# Nanobody substitutions against a bacterial ABM domain-containing protein

The target is an ABM domain-containing protein from bacteria.

Target sequence: MIIILARINVRPEKRRELRLTFQAIVEQLRKERGCLRANFYQAAENENEFLVVEEWATHKDTNDHLASDLITVLIGAGSLMVRPPEIMIHTVNNSKKFGSDYQ

Starting nanobody (numbered sequentially, not by an antibody scheme): QVQLQESGGGLVQAGGSLRLSCAASGTLSSNQPMGWYRQAPGKEREFVAAILPGGLLIYADSVKGRFTISRDNAKNTVYLQMNSLKPEDTAVYYCAVLPGFDISVDAVLYWGQGTQVTVSS

Folding the sequences together gives this model.
């Protein structure tokens, strides 16, 4: 399983534009092969900080996503941001749901 | 130089539908971001819908699910299909050329002349 985290800092006057754009992006991501989950979150501590969380089934599906037009859209949306987004890609070797061992 | 001409406005009863058209003339790329805005009497001009780079479609929260923006590049025309119209949708509707992802009113490159939409209760 692959997790992608994109950390975004929006220009305050462009916050609505960024929200509308990324809402549309995550709706499209959820339709892609191998996308297990895609969500767009706003930080409670700072209304101008956002997190995109993507979960992908395989490295192949992740690589196809990274080569897609959607990554070009993410880069192009940089005009709405204070600085370029920080994108981290994590390979998950093991996952355990909290409390699953308690039965 | 780009000129935009809206058409398709008019009077319609609440719950009804209208389709707006925006014909572009001059040198305009088929991939140019385009949008629709509206201005009700006594209010500021506000964003309605846009076609952004990559073909990404975005909508204002107040119209999402009711309005659909589309483009016919062969006709150099952008459309706004407006369904389930409400009296609150009454406004002059403007077609706009956008620079990219910035949809703020002050970022608009070219405005159309506007078409009146009136929704009666």
């Amino acid at each position: 399983m692959i997790i992608i985290l994109a950390r975004i800092n929006v220009r305050p006057e462009k916050r609505r534009e960024l929200r509308l754009t990324f809402q549309a992006i995550v709706e499209q991501l959820r339709k892609e092969r191998g996308c297990l989950r895609a969500n767009f979150y706003q930080a409670a501590e700072n209304e101008n900080e956002f997190l995109v969380v993507e979960e992908w089934a395989t490295h192949k599906d992740t690589n196809d996503h990274l080569a897609s037009d959607l990554i070009t859209v993410l880069i192009g949306a940089g005009s709405l941001m204070v600085r370029p987004p920080e994108i981290m890609i994590h390979t998950v070797n093991n996952s355990k749901k909290f409390g699953s061992d308690y039965q | 130089q780009v000129q935009l001409q809206e058409s398709g406005g008019g009077l319609v009863q609440a719950g009804g539908s209208l389709r707006l058209s925006c014909a572009a003339s001059g040198t305009l790329s088929s991939n140019q971001p385009m949008g629709w805005y509206r201005q009700a009497p006594g209010k500021e001009r506000e964003f309605v819908a846009a076609i952004l780079p990559g073909g990404l479609l975005i909508y204002a929260d107040s119209v999402k699910g009711r309005f659909t923006i589309s483009r016919d590049n062969a006709k150099n025309t952008v459309y706004l299909q407006m369904n389930s119209l409400k009296p609150e949708d009454t406004a002059v509707y403007y077609c706009a050329v956008l620079p990219g992802f910035d949809i703020s009113v002050d970022a608009v490159l070219y405005w159309g002349q506007g078409t009146q939409v009136t929704v009666s209760s």

All structures and effects below come from computer predictions, with nothing measured in a lab.

## P53S

This CDR2 substitution is predicted to be helpful and enters the parent sequence. Proline and serine both only graze target V73, but nanobody I58 and I103 gain packing against target T21 and L20, respectively, while nanobody D102 loses its salt bridge to target K14. Removing the rigid proline may let the loops settle differently.

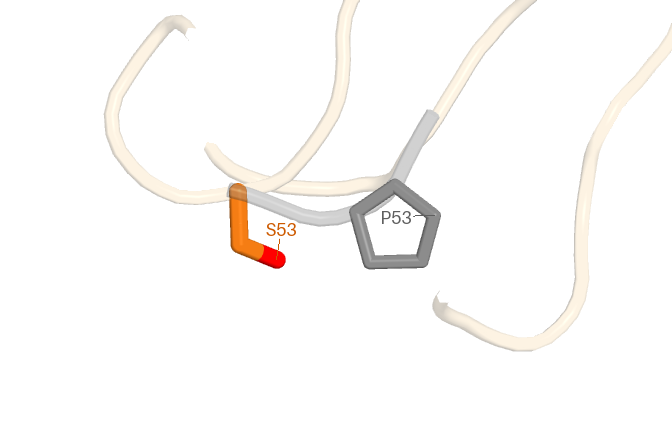
P53S, with the old side chain gray and the new one orange; target residues, blue in other close-ups, are too distant to appear. Only one of the repeated predictions is pictured each time, with dashes for its possible hydrogen bonds; the text counts only contacts that most of the models share.

## L52D/L56V/F101G

Predicted affinity decreases sharply, so the parent sequence stays. In the parent, L56 rests on target A24, I25 and V73, and F101 covers target T72, V73 and G76. The variant has no reliable binding pose. Shrinking both side chains and adding a charge near V73 may undermine hydrophobic packing, but the effects cannot be separated.

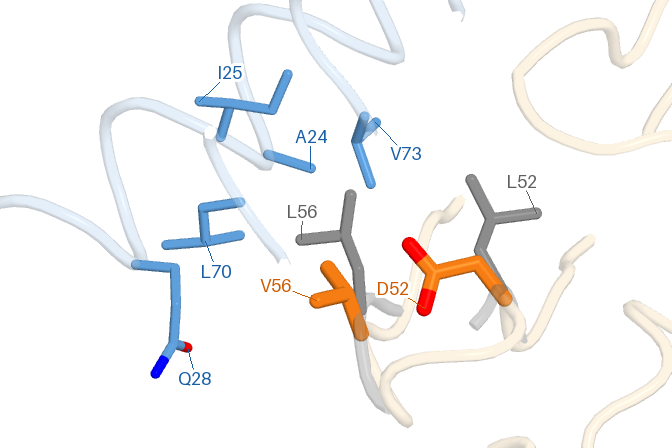
L56V and L52D laid onto the parent's pose, with target A24, I25, Q28, L70 and V73.

## F101N

The variant is predicted to bind better and becomes the parent sequence. In CDR3, asparagine keeps only the target V73 contact from phenylalanine's wider footprint, while nanobody L56 gains target Q28. A smaller, polar side chain may fit more comfortably against this helix.

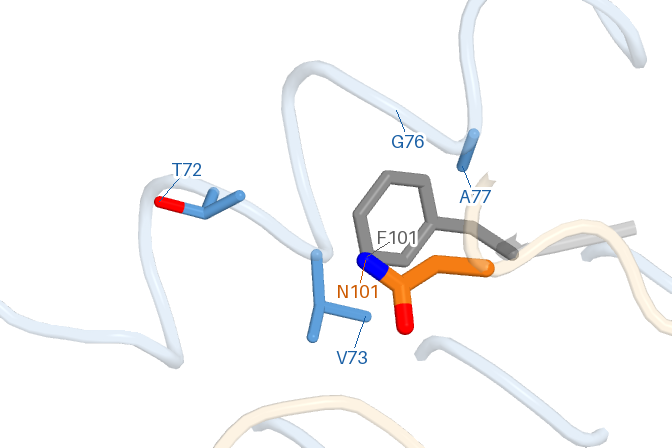
F101N beside target T72, V73, G76 and A77.

## D102L

Leucine at this CDR3 position is predicted to be harmful and is dropped. Like aspartate, it lies against target L80, but it cannot make the hydrogen bond to target S79. Nanobody S104 also loses its hold on target K14. Polar interactions seem to matter more here than added hydrophobic surface.

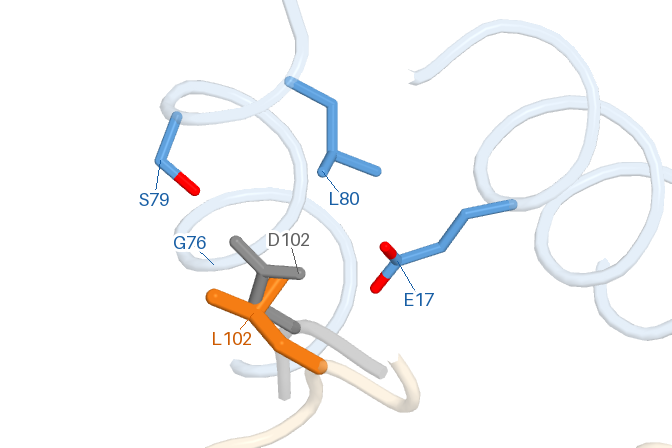
D102L with target E17, G76, S79 and L80.

## G54E/I58L/Y59I

This CDR2 variant is predicted to bind far worse and is set aside. The parent's I58 sits against target L20, T21 and A24, whereas G54 and Y59 hardly reach the target. With no dependable pose for the variant, altered packing and lost glycine flexibility are only possible explanations.

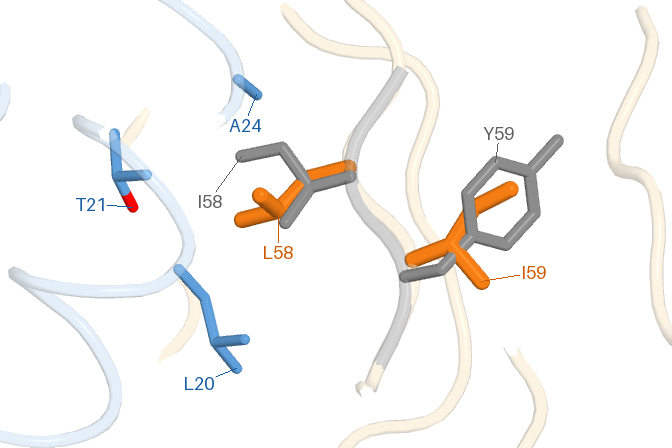
I58L and Y59I laid onto the parent's pose, with target L20, T21 and A24.

## D102Q

Predicted affinity decreases greatly, and aspartate stays. Glutamine could in principle replace its hydrogen bond to target S79, but is longer and uncharged. Length or charge may therefore matter, although the variant's placement is too uncertain to show how.

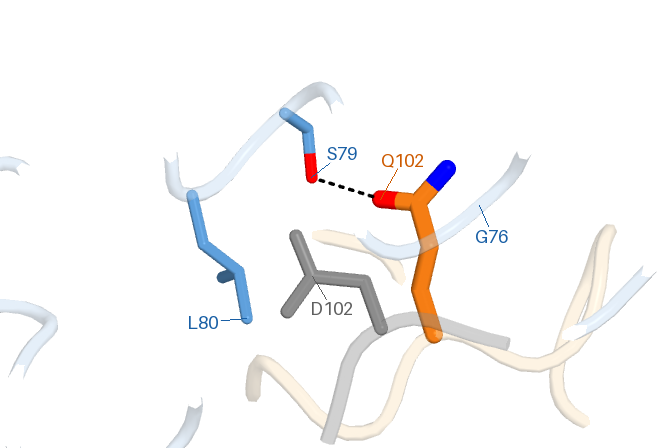
D102Q near target G76, S79 and L80.

## L56M

Methionine in CDR2 is predicted to bind worse and is not kept. It preserves leucine's contacts with target A24, I25, L70 and V73 but loses Q28. Branched leucine probably fills this largely hydrophobic patch between helices better than a flexible, linear chain.

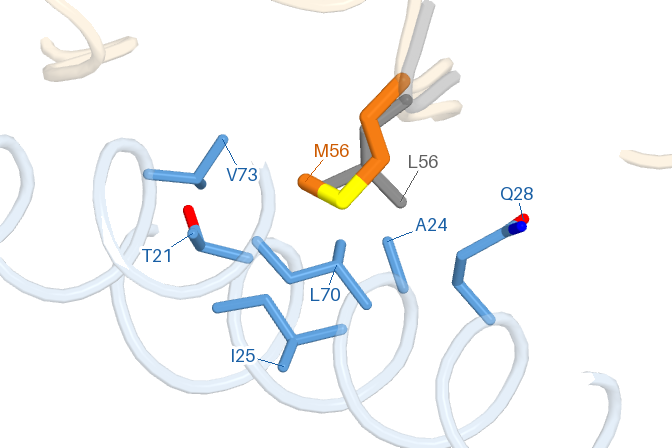
L56M among target T21, A24, I25, Q28, L70 and V73.

## I103Y

This CDR3 substitution is predicted to be very harmful, leaving the parent sequence unchanged. Isoleucine contacts target E17 and L20, while tyrosine retains only L20. Nanobody I58 and N101 lose packing too, and D102 loses its hydrogen bond to target S79. The bulky ring seems to push the whole interface out of position.

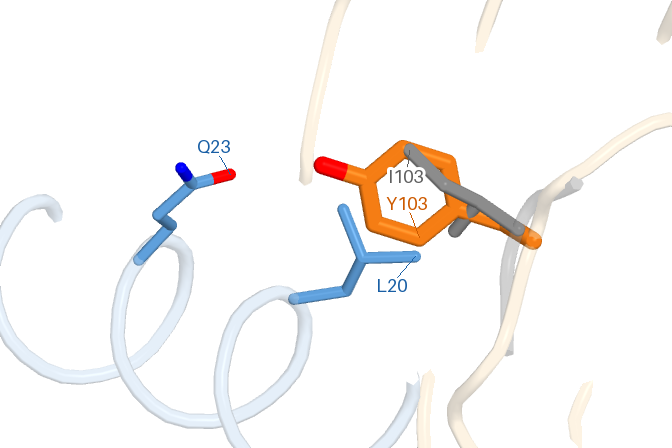
I103Y with target L20 and Q23, the parent laid onto the variant's pose.

## I58V

Predicted affinity increases, and valine is carried forward. The shorter CDR2 side chain still meets target L20 and T21 but no longer reaches A24. Losing a contact does not itself explain the gain, though trimming a carbon may relieve crowding against the helix.

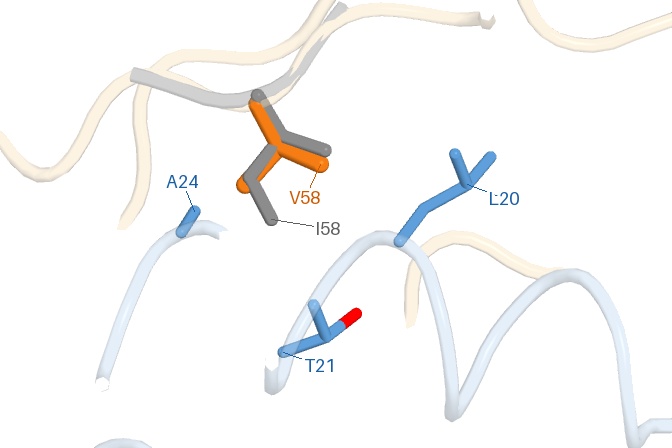
I58V against target L20, T21 and A24.

## D106E

This substitution is predicted to be harmless but offers no gain, so D106 remains in CDR3. Both acids form a salt bridge with target K14, suggesting that this pairing tolerates a little extra length.

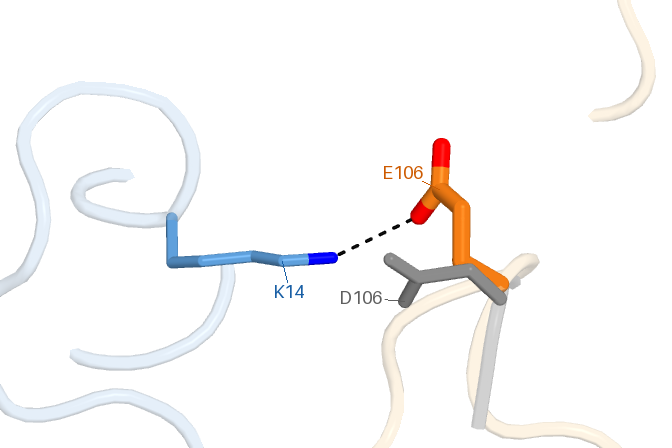
D106E beside target K14.

## N101H

Predicted affinity is essentially unchanged, and the parent sequence keeps asparagine. Histidine touches the same target residues, V73 and G76, so the site apparently has room for a small polar ring.

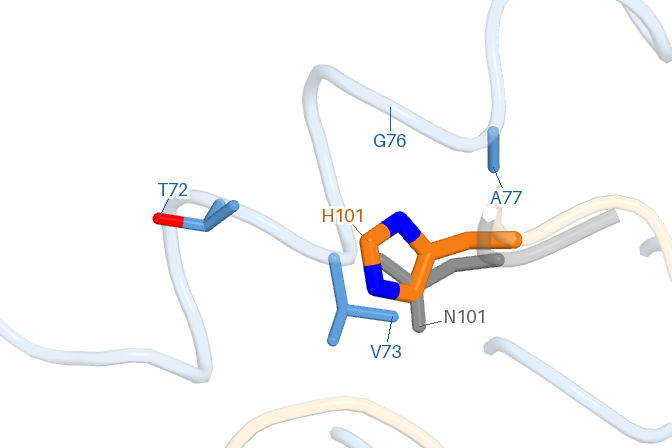
N101H with target T72, V73, G76 and A77.

## N101F

Restoring phenylalanine is predicted to be harmful, so N101 stays. The ring adds target T72 to the V73 and G76 contacts, but nanobody L52 loses target V73 and L56 loses target Q28. A large nonpolar group here may gain its packing at the expense of CDR2.

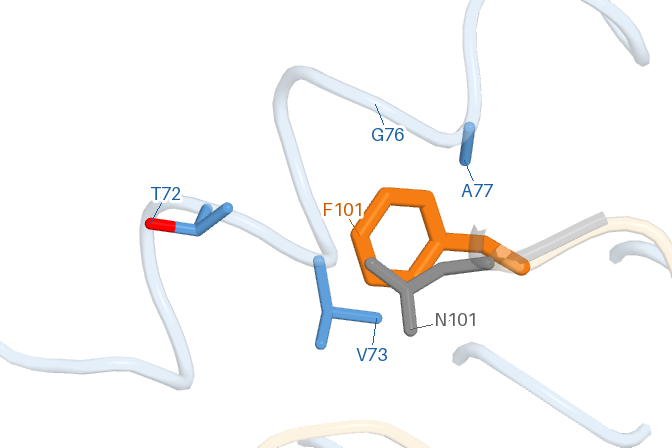
N101F against target T72, V73, G76 and A77.

## S53Y

This variant is predicted to bind worse and is discarded. Serine lightly brushes target D69 and V73, and tyrosine only brushes V73. Nanobody L52 and L56 again lose target V73 and Q28, respectively, suggesting that the bulk disturbs CDR2 without adding useful contact.

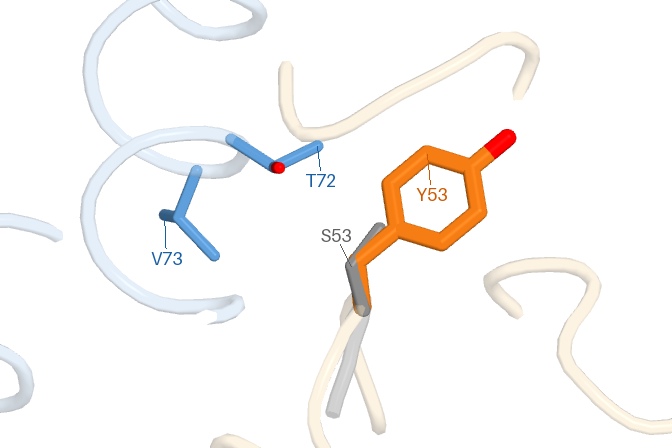
S53Y near target T72 and V73.

## L52F

Predicted affinity decreases, so leucine remains at this CDR2 position. Both side chains lean on target V73, and the contacts do not explain the difference.

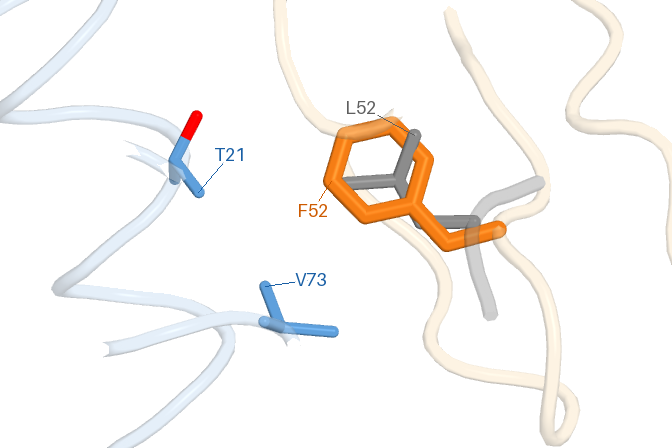
L52F with target T21 and V73.

## L56I/Y59V/D102W

The combination is predicted to bind much worse and is not adopted. It alters nanobody L56, which spans target A24, I25, Q28, L70 and V73, and removes the aspartate that hydrogen-bonds to target S79. Nanobody Y59 is peripheral. No trustworthy pose emerges, and although positions 56 and 102 are both sensitive, neither can be singled out.

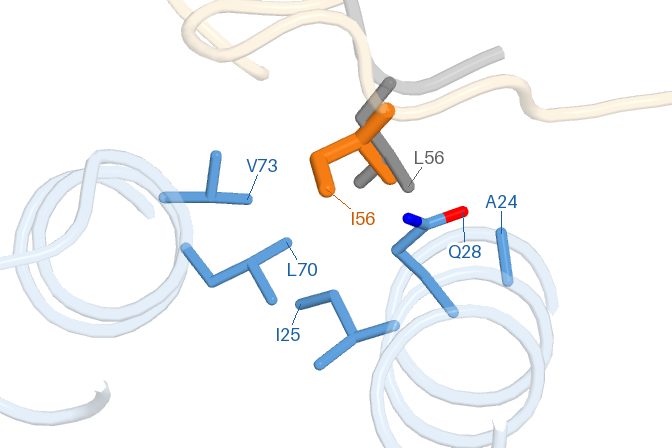
L56I among target A24, I25, Q28, L70 and V73.

## L57R/P99R/A107E

Predicted affinity increases, and all three substitutions join the parent sequence. Their direct contacts are minimal: nanobody position 57 still skims target A24, 99 still has no stable partner on the target, and E107 now just reaches target K14 and S79.

Elsewhere, nanobody N101 gains a backbone-to-backbone hydrogen bond with target G76 and packing against A77, and nanobody D102 regains its salt bridge to target K14. Nanobody L56 gives up target Q28 and L70. The benefit may come from a reseated CDR3, but no single substitution can take the credit.

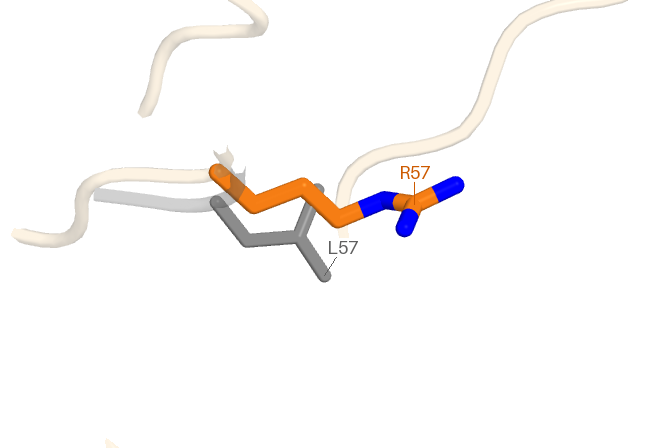
L57R, with no target residue near enough to draw.

## D102S

Serine is predicted to be harmful, and D102 is retained. The hydrogen bond to target S79 survives, but the K14 salt bridge and the packing around L80 disappear. Nanobody N101 also loses its backbone bond to target G76. Together with leucine and glutamine, this suggests that the site prefers a short, negatively charged side chain, and that hydrogen bonding alone is not enough.

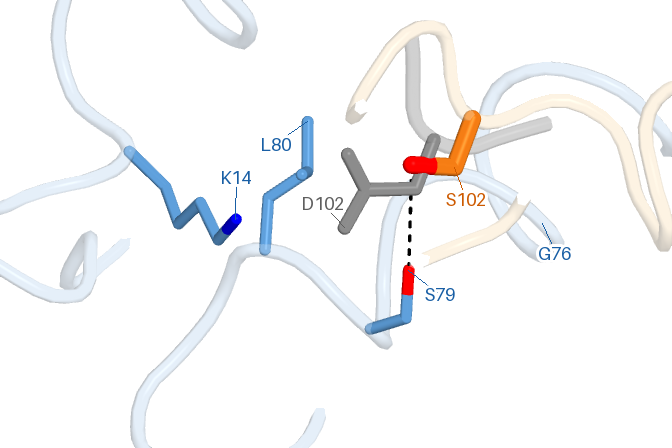
D102S with target K14, G76, S79 and L80.

## The resulting design

The best design overall is P53S/L57R/I58V/P99R/F101N/A107E. It is predicted to bind far better than the starting nanobody, with a confidently modelled interface.

Final sequence: QVQLQESGGGLVQAGGSLRLSCAASGTLSSNQPMGWYRQAPGKEREFVAAILSGGLRVYADSVKGRFTISRDNAKNTVYLQMNSLKPEDTAVYYCAVLRGNDISVDEVLYWGQGTQVTVSS

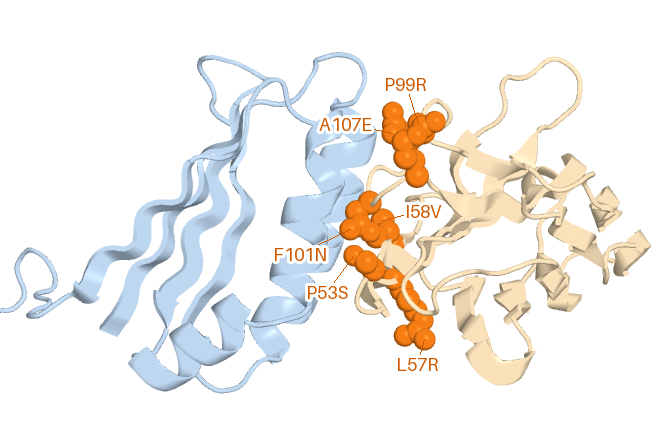
The final complex, with the target pale blue, the nanobody pale orange and side chains that differ from the start as orange spheres.

## What this target wants from a binder

The predictions favor modest aliphatic side chains against the target's helices. Nanobody L56 covers target A24, I25 and V73, V58 meets target L20 and T21, and I103 lies against target E17 and L20. From the framework, F47 also contacts target L20, while D61 and K64 form salt bridges with target R19 and E27, though no variant tests these positions.

In CDR3, the predictions favor a compact polar residue at 101. Asparagine hydrogen-bonds to the target backbone at V73 and G76, and histidine does about as well where tested. Target K14 pairs with acidic residues: aspartate at nanobody 102, which also engages target S79 and L80, and either aspartate or glutamate at 106. Away from the main contacts, serine at 53 and the combined L57R/P99R/A107E are favored, probably through indirect effects.

The predictions argue against the aromatic residues tried at nanobody positions 52, 53, 101 and especially 103, against methionine at 56, and against giving up the aspartate at 102.